Student: The target is TsaE, a tRNA threonylcarbamoyladenosine biosynthesis protein from Bacteroidota, shown whole or as one domain: MIRIEYTDINKLAEVANKIIERASHMRIWAFYGEMGVGKTTLIAELARQLGATTIVSSPTFAIVNEYQLLNDEKIYHFDFYRLANLNEVFDIGLDEYLASGHYCFMEWPEVAEPILQQYSFLKLLLEQNEKGNRYITINV

The starting design is a 63-residue minibinder: MLKEILKELKKIYEILKKRGNKKLLEDFFYFVASIYIFFVRNKLSSKEDFAEFFNFIKEIRKR

Structure prediction before any mutation:
């Protein structure tokens, strides 16, 4: 269990670097936390540091975006917050993504946890205290 | 609460299966799935109950 604290958005790159140094061997990352705590912003910086060059939205499934990395590696970015229909989870073939060996970054993973629990994944919990300080707790 | 809801939904599903109406079963799936999403998002049950409910949804979907 690793806990990283930061008070300033300018420290985000430093925070992302620490996460990658400790956990880049993990391919499935689940991001927990309330809306507005900075999950999407952190994911964007993580993707940048992993070498993401382009973002391609799925034309069929709005809940998944794809970042292209080097050597045919990819990051699949899922955001289940606006999931109105559970069929989307089944229709995209989430098991196929999770088994691919590419990075899978999931925001709001709670609705898909029964599938996710079948895999080894990194749990990242983002929190903010009353002073505005932000914390990232990393569990396997 | 969610376990009791699931129990009743399973009874309803068995009735609907006997009627063999594909559209009705599809509508029932969407109804059941909406209940699951509501409970998960509002943290109204345990992870064990969610997993059990999710498995039922998978069963319905195979039809």

How does it sit on the target?

Tutor: It has no reliable placement, so its contacts can't be read. All structures and binding effects here are computed, and none is measured.

Student: What does the first trial, the binder's Glu26 to Asn, do?

Tutor: It scores level with the start, which remains the incumbent, our best design so far. Removing this negative charge from helix 2 leaves the placement uncertain.

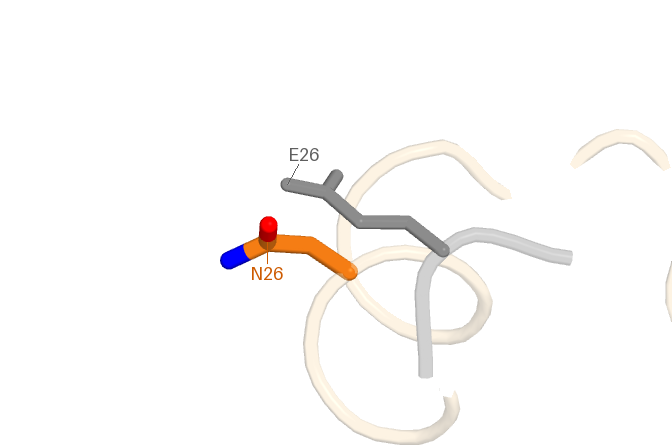
Glu26 to Asn, with the old side chain gray and the new orange; target residues, blue in close-ups, are too distant to appear here. In every panel, a dashed line is a polar contact in that particular model; the discussion ignores those that don't recur across predictions.

Student: And Arg41 to Gln, Phe54 to Glu and Arg61 to Thr together?

Tutor: Predicted affinity falls. Helices 2 and 3 each lose a positive charge, and an aromatic ring becomes an acid, but without a dependable pose, contacts can't explain the loss.

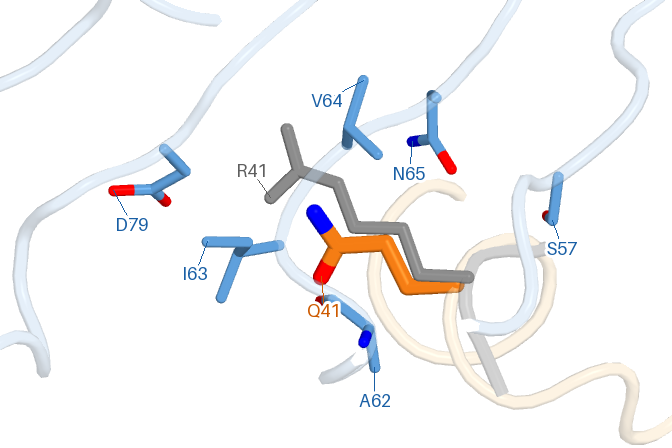
Arg41 to Gln, with the old binder overlaid on the new pose, near target Ala62, Ile63, Val64 and Asp79.

Student: What about Ile37 to Val, Val40 to Pro and Ile57 to Val?

Tutor: The calculation disfavors them. The pose stays unresolved. Proline lacks the backbone NH that a helix needs and may disturb helix 2, though it isn't tested alone.

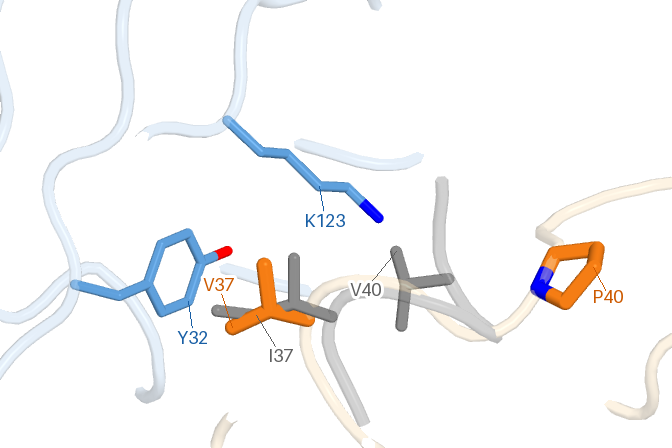
Ile37 to Val and Val40 to Pro, with the old binder overlaid on the new pose, near target Tyr32 and Lys123.

Student: Next comes Arg41 to Met with Lys43 to Asn.

Tutor: That pair is predicted to be harmless, but no improvement. Shedding positive charges from helix 2 and the following loop doesn't settle the binder anywhere.

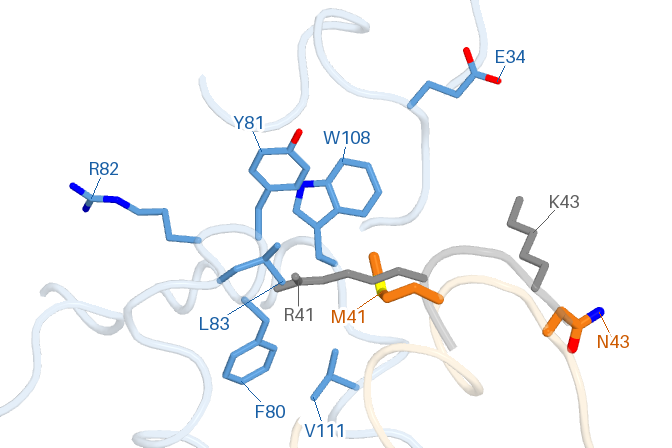
Arg41 to Met and Lys43 to Asn, near target Phe80, Tyr81, Arg82 and Leu83.

Student: How do Lys47 to His, Ala51 to Trp and Arg61 to Ile fare?

Tutor: They score below the incumbent. Helix 3 gives up two flexible, charged side chains and gains a bulky ring. No trustworthy interface emerges to show which matters.

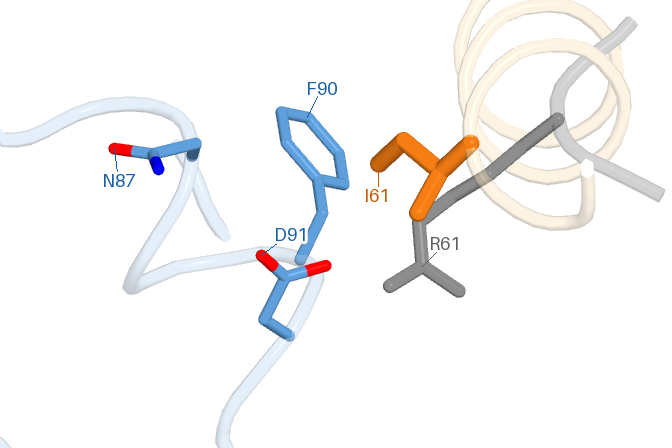
Arg61 to Ile, near target Asn87, Phe90 and Asp91.

Student: And Arg41 to Lys by itself?

Tutor: Predicted affinity hardly moves. Lysine keeps the charge with fewer hydrogen-bond donors, and the placement is still in doubt.

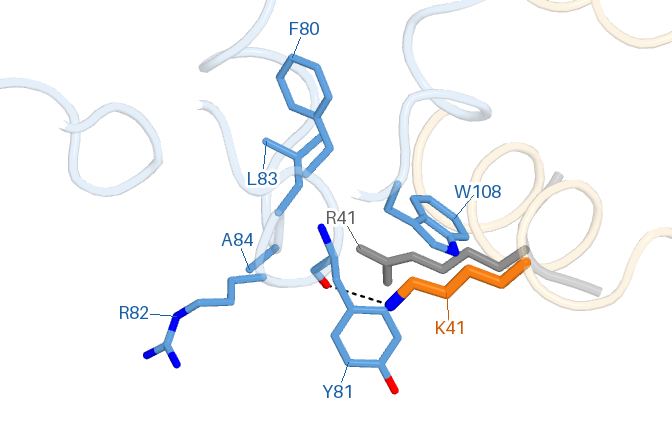
Arg41 to Lys, near target Phe80, Tyr81, Arg82 and Leu83.

Student: Suppose we combine Tyr36 to Asn, Arg41 to Asn and Phe50 to Tyr?

Tutor: That design is predicted to bind more weakly. It has no firm pose. Asparagine is a relatively poor helix former, so adding two to helix 2 could be costly.

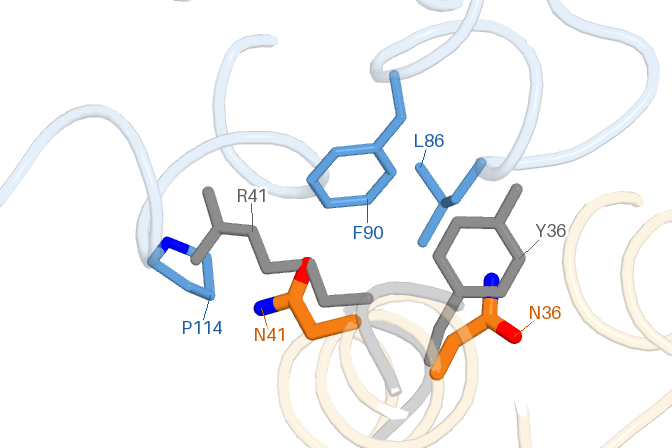
Tyr36 to Asn and Arg41 to Asn, with the old binder overlaid on the new pose, near target Leu86, Phe90 and Pro114.

Student: What of Val40 to Tyr, Arg41 to His and Lys47 to Glu?

Tutor: The set is predicted to be harmful. It puts adjacent rings on helix 2 and reverses a charge on helix 3, but the uncertain pose leaves the cause open.

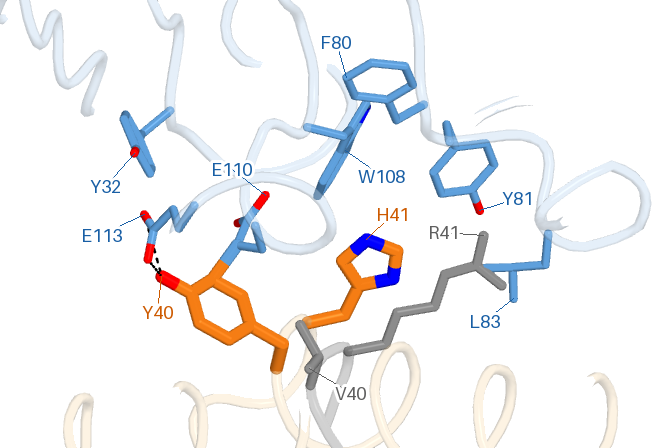
Val40 to Tyr and Arg41 to His, near target Tyr81, Trp108 and Glu110.

Student: Then Ile37 to Phe, Phe54 to Met and Lys58 to Arg?

Tutor: These score below the incumbent. Positions 37 and 54 stay hydrophobic but change shape, and 58 stays positive. There are no reliable contacts to compare.

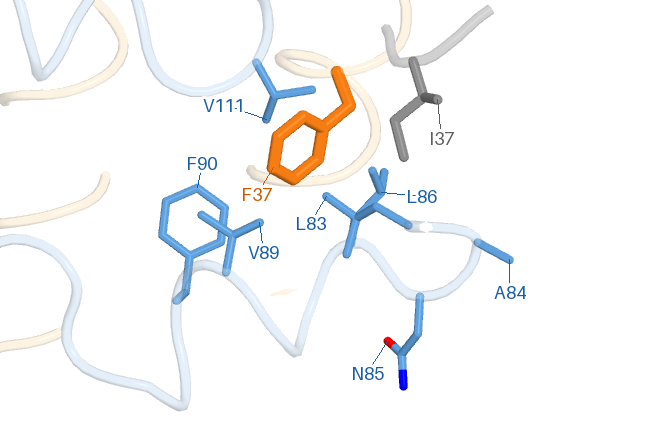
Ile37 to Phe, near target Leu83, Ala84, Leu86 and Val111.

Student: How about Ile37 to Leu alone?

Tutor: The calculation is indifferent. Moving the branch point of this hydrophobic side chain doesn't establish a pose.

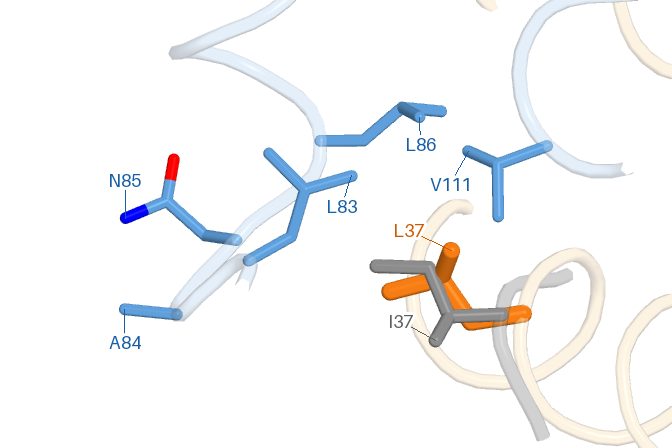
Ile37 to Leu, near target Leu83, Ala84, Asn85, Leu86 and Val111.

Student: And Phe54 to Arg with Lys58 to Arg?

Tutor: Predicted affinity falls, with the binder still unplaced. Every design so far that replaces Phe54 does worse, hinting that its ring matters, although other substitutions always accompany that change.

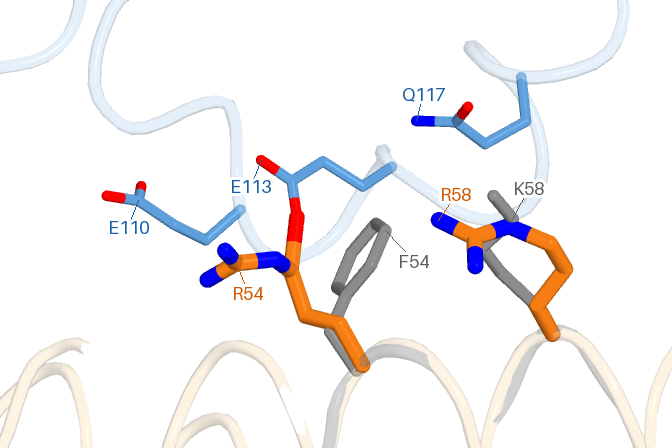
Phe54 to Arg and Lys58 to Arg, with the old binder overlaid on the new pose, near target Glu110, Glu113 and Gln117.

Student: What happens with Ile37 to Gln and Arg41 to Glu?

Tutor: They are disfavored by the calculation. On one face of helix 2, a hydrophobic residue turns polar and a charge flips. The pose is too doubtful to say more.

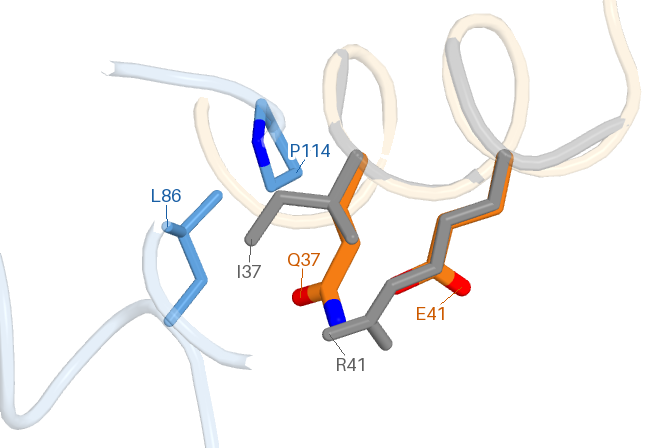
Ile37 to Gln and Arg41 to Glu, with the old binder overlaid on the new pose, near target Leu86 and Pro114.

Student: What does Lys47 to Tyr do?

Tutor: It scores about the same. Exchanging a charge for a ring early in helix 3 yields no definite interface, and the start remains the incumbent.

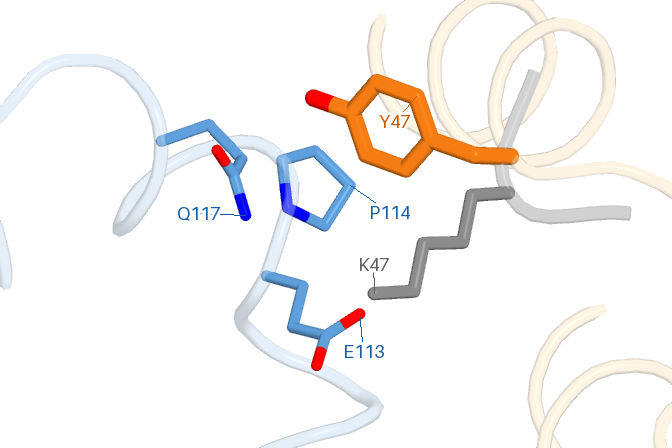
Lys47 to Tyr, near target Glu113, Pro114 and Gln117.

Student: And Ala33 to Ser?

Tutor: It is predicted to bind far more tightly and becomes the incumbent. A credible pose now appears, with Ser33, in helix 2, resting against the target's loop residue Asn85. Serine adds only a hydroxyl, which plausibly suits a polar loop while taking little room. That single contact doesn't fully explain so large a gain.

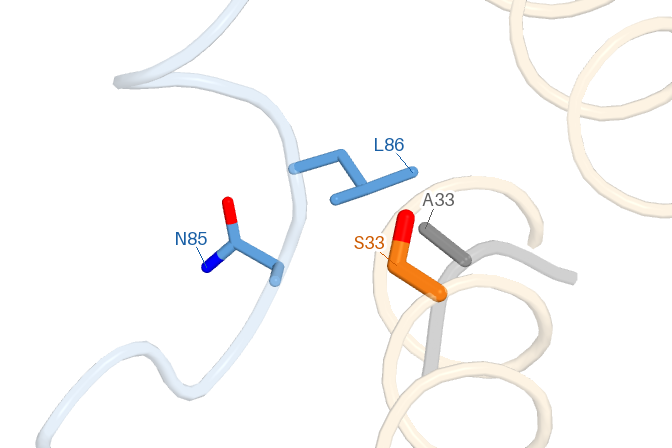
Ala33 to Ser, near target Asn85 and Leu86.

Student: With Ser33 in place, what do Ile37 to Arg and Phe50 to Asp do?

Tutor: Predicted affinity falls steeply, and the defined pose is lost. In the incumbent, Ile37 nestles against the target's Leu83, Ala84, Asn85 and Val111, a mostly nonpolar patch where a long, charged arginine probably fits badly. Phe50 only grazes the target's Pro114, but aspartate there might destabilize the binder's own fold. Either substitution could be responsible.

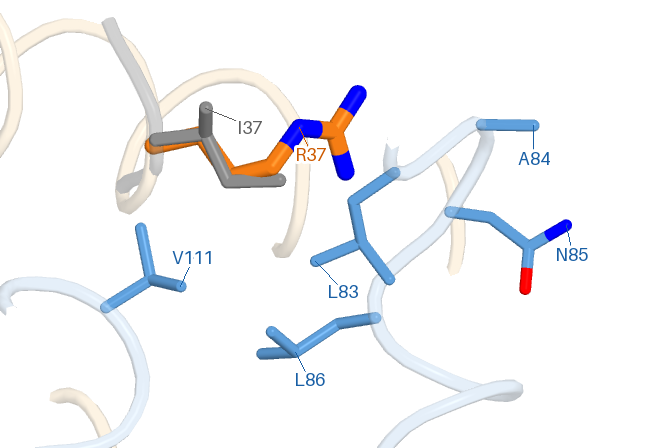
Ile37 to Arg, near target Leu83, Ala84, Asn85, Leu86 and Val111.

Student: What about Phe29 to Ile, Tyr36 to Trp and Phe54 to Trp?

Tutor: Together they score below the incumbent, so none is kept. Phe29 lies against the target's Asn87 and Phe90, whereas isoleucine just brushes Asn87. Tyr36 contacts target Leu86 and Val111; tryptophan keeps Leu86 and the hydrogen bond to Val111's backbone, but shifts its packing from Val111 to Pro114. Trp54 retains phenylalanine's contacts with target Leu86, Phe90, Pro114 and Ile115, and adds Ala112.

Elsewhere, the binder's Ser33 moves from Asn85 to Leu86, new hydrogen bonds involving backbone form with that loop, and binder Lys47 is no longer near the like-charged target Lys123. Those apparent gains don't compensate. Losing the aromatic contact with Phe90 may be the cost, or the larger rings may fit less well.

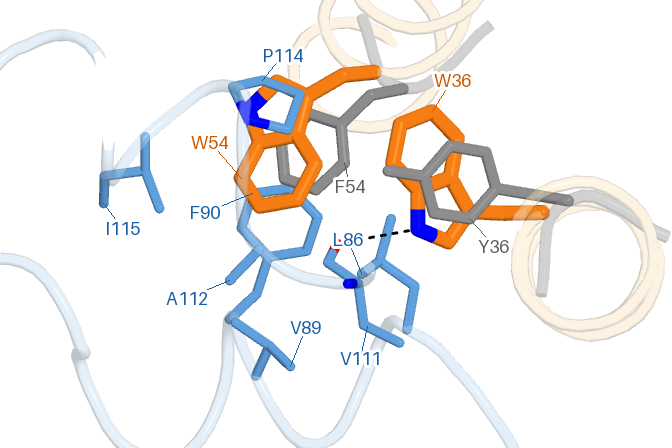
Tyr36 to Trp and Phe54 to Trp, near target Leu86, Phe90, Val111, Pro114 and Ile115.

Student: And Ile37 to Val with Lys58 to Arg?

Tutor: This pair is favored by the calculation and joins Ser33 in the new incumbent. Val37 gives up the target's Leu83 and picks up Leu86, keeping Ala84, Asn85 and Val111. Arg58 leans on target Phe90, as lysine does. The binder's Tyr30 also gains a hydrogen bond to Asn87, and Ser33 gains contact with Leu86.

The shorter valine may let helix 2 settle closer to the loop, but neither substitution is isolated. Both also appear in earlier, lower-scoring designs, with other partners and without Ser33, so context seems to matter.

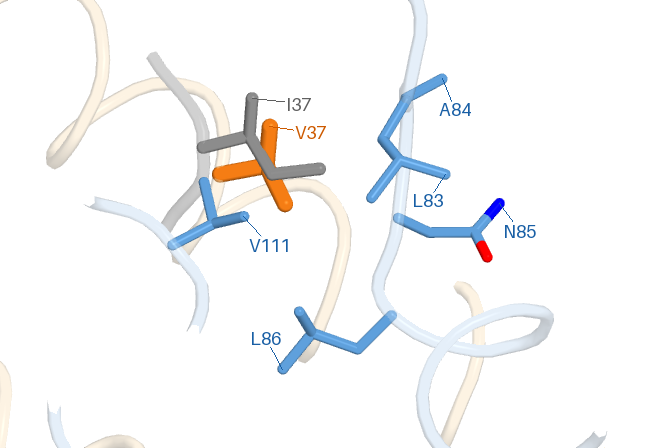
Ile37 to Val, near target Leu83, Ala84, Asn85, Leu86 and Val111.

Student: How do Tyr30 to Ile, Arg41 to Lys and Lys62 to Ser compare with that?

Tutor: Predicted affinity rises, and all three are kept. Ile30 stays against the target's Asn85 but loses tyrosine's packing and hydrogen bond with Asn87. Arg41 hydrogen-bonds to the backbone of target Phe80, Tyr81 and Leu83 and also packs against Tyr81; lysine keeps just the bonds to Tyr81 and Leu83. Position 62 has no lasting target contact either way. Meanwhile, the binder's Phe29 gains Leu86, and Ser33 loses Asn85.

Since the substituted positions mostly lose contacts, the gain isn't readily explained, though closer packing around Leu86 may contribute. Lys41 alone makes little difference in the starting design, and no single substitution can take the credit here.

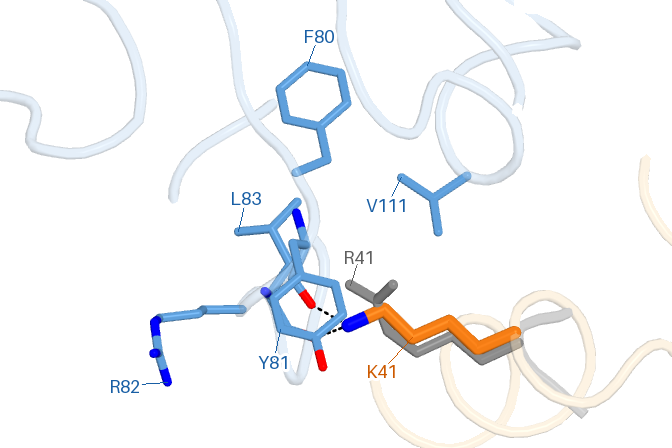
Arg41 to Lys, near target Phe80, Tyr81, Arg82, Leu83 and Val111.

Student: Which design is best overall?

Tutor: This one, which carries Ile30, Ser33, Val37, Lys41, Arg58 and Ser62, has a confidently modelled interface and scores far above the start: MLKEILKELKKIYEILKKRGNKKLLEDFFIFVSSIYVFFVKNKLSSKEDFAEFFNFIREIRSR

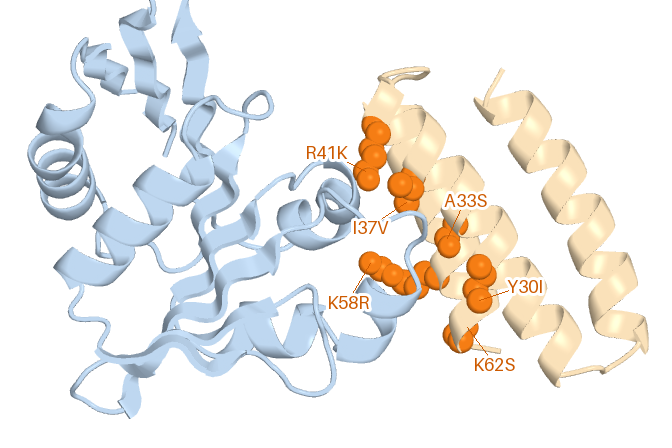
The final complex, with the target pale blue, the binder pale orange and side chains that differ from the start as orange spheres.

Student: So what does this target want from a binder?

Tutor: The predictions favor hydrophobic cover, from helices 2 and 3, over the target's Leu86 and Phe90. The binder's Phe29, Phe54 and Ile57 touch both, and Phe54 extends to Pro114 and Ile115. Tyr36 and the compact Val37 cover Leu86 and Val111, while Val40 meets Glu110 and Val111 and Ile30 meets Asn85.

Polar groups complete the fit. A small side chain with a hydroxyl at 33 has the clearest support, and in the final model Ser33 hydrogen-bonds to Leu86's backbone. Tyr36 bonds to the backbone of Val111, and the long, positive Lys41 to that of Tyr81 and Leu83. Arg61 lies on Phe90, hydrogen-bonds to Asn87 and forms a salt bridge with Asp91. Many of these roles rest on the modelled contacts alone.

The calculation disfavors designs with charges at the hydrophobic positions 37, 50 or 54, proline within helix 2, or isoleucine at 29 combined with tryptophans at 36 and 54. Those warnings come from combined substitutions, so they are best read as patterns to avoid, with the share of each residue unknown.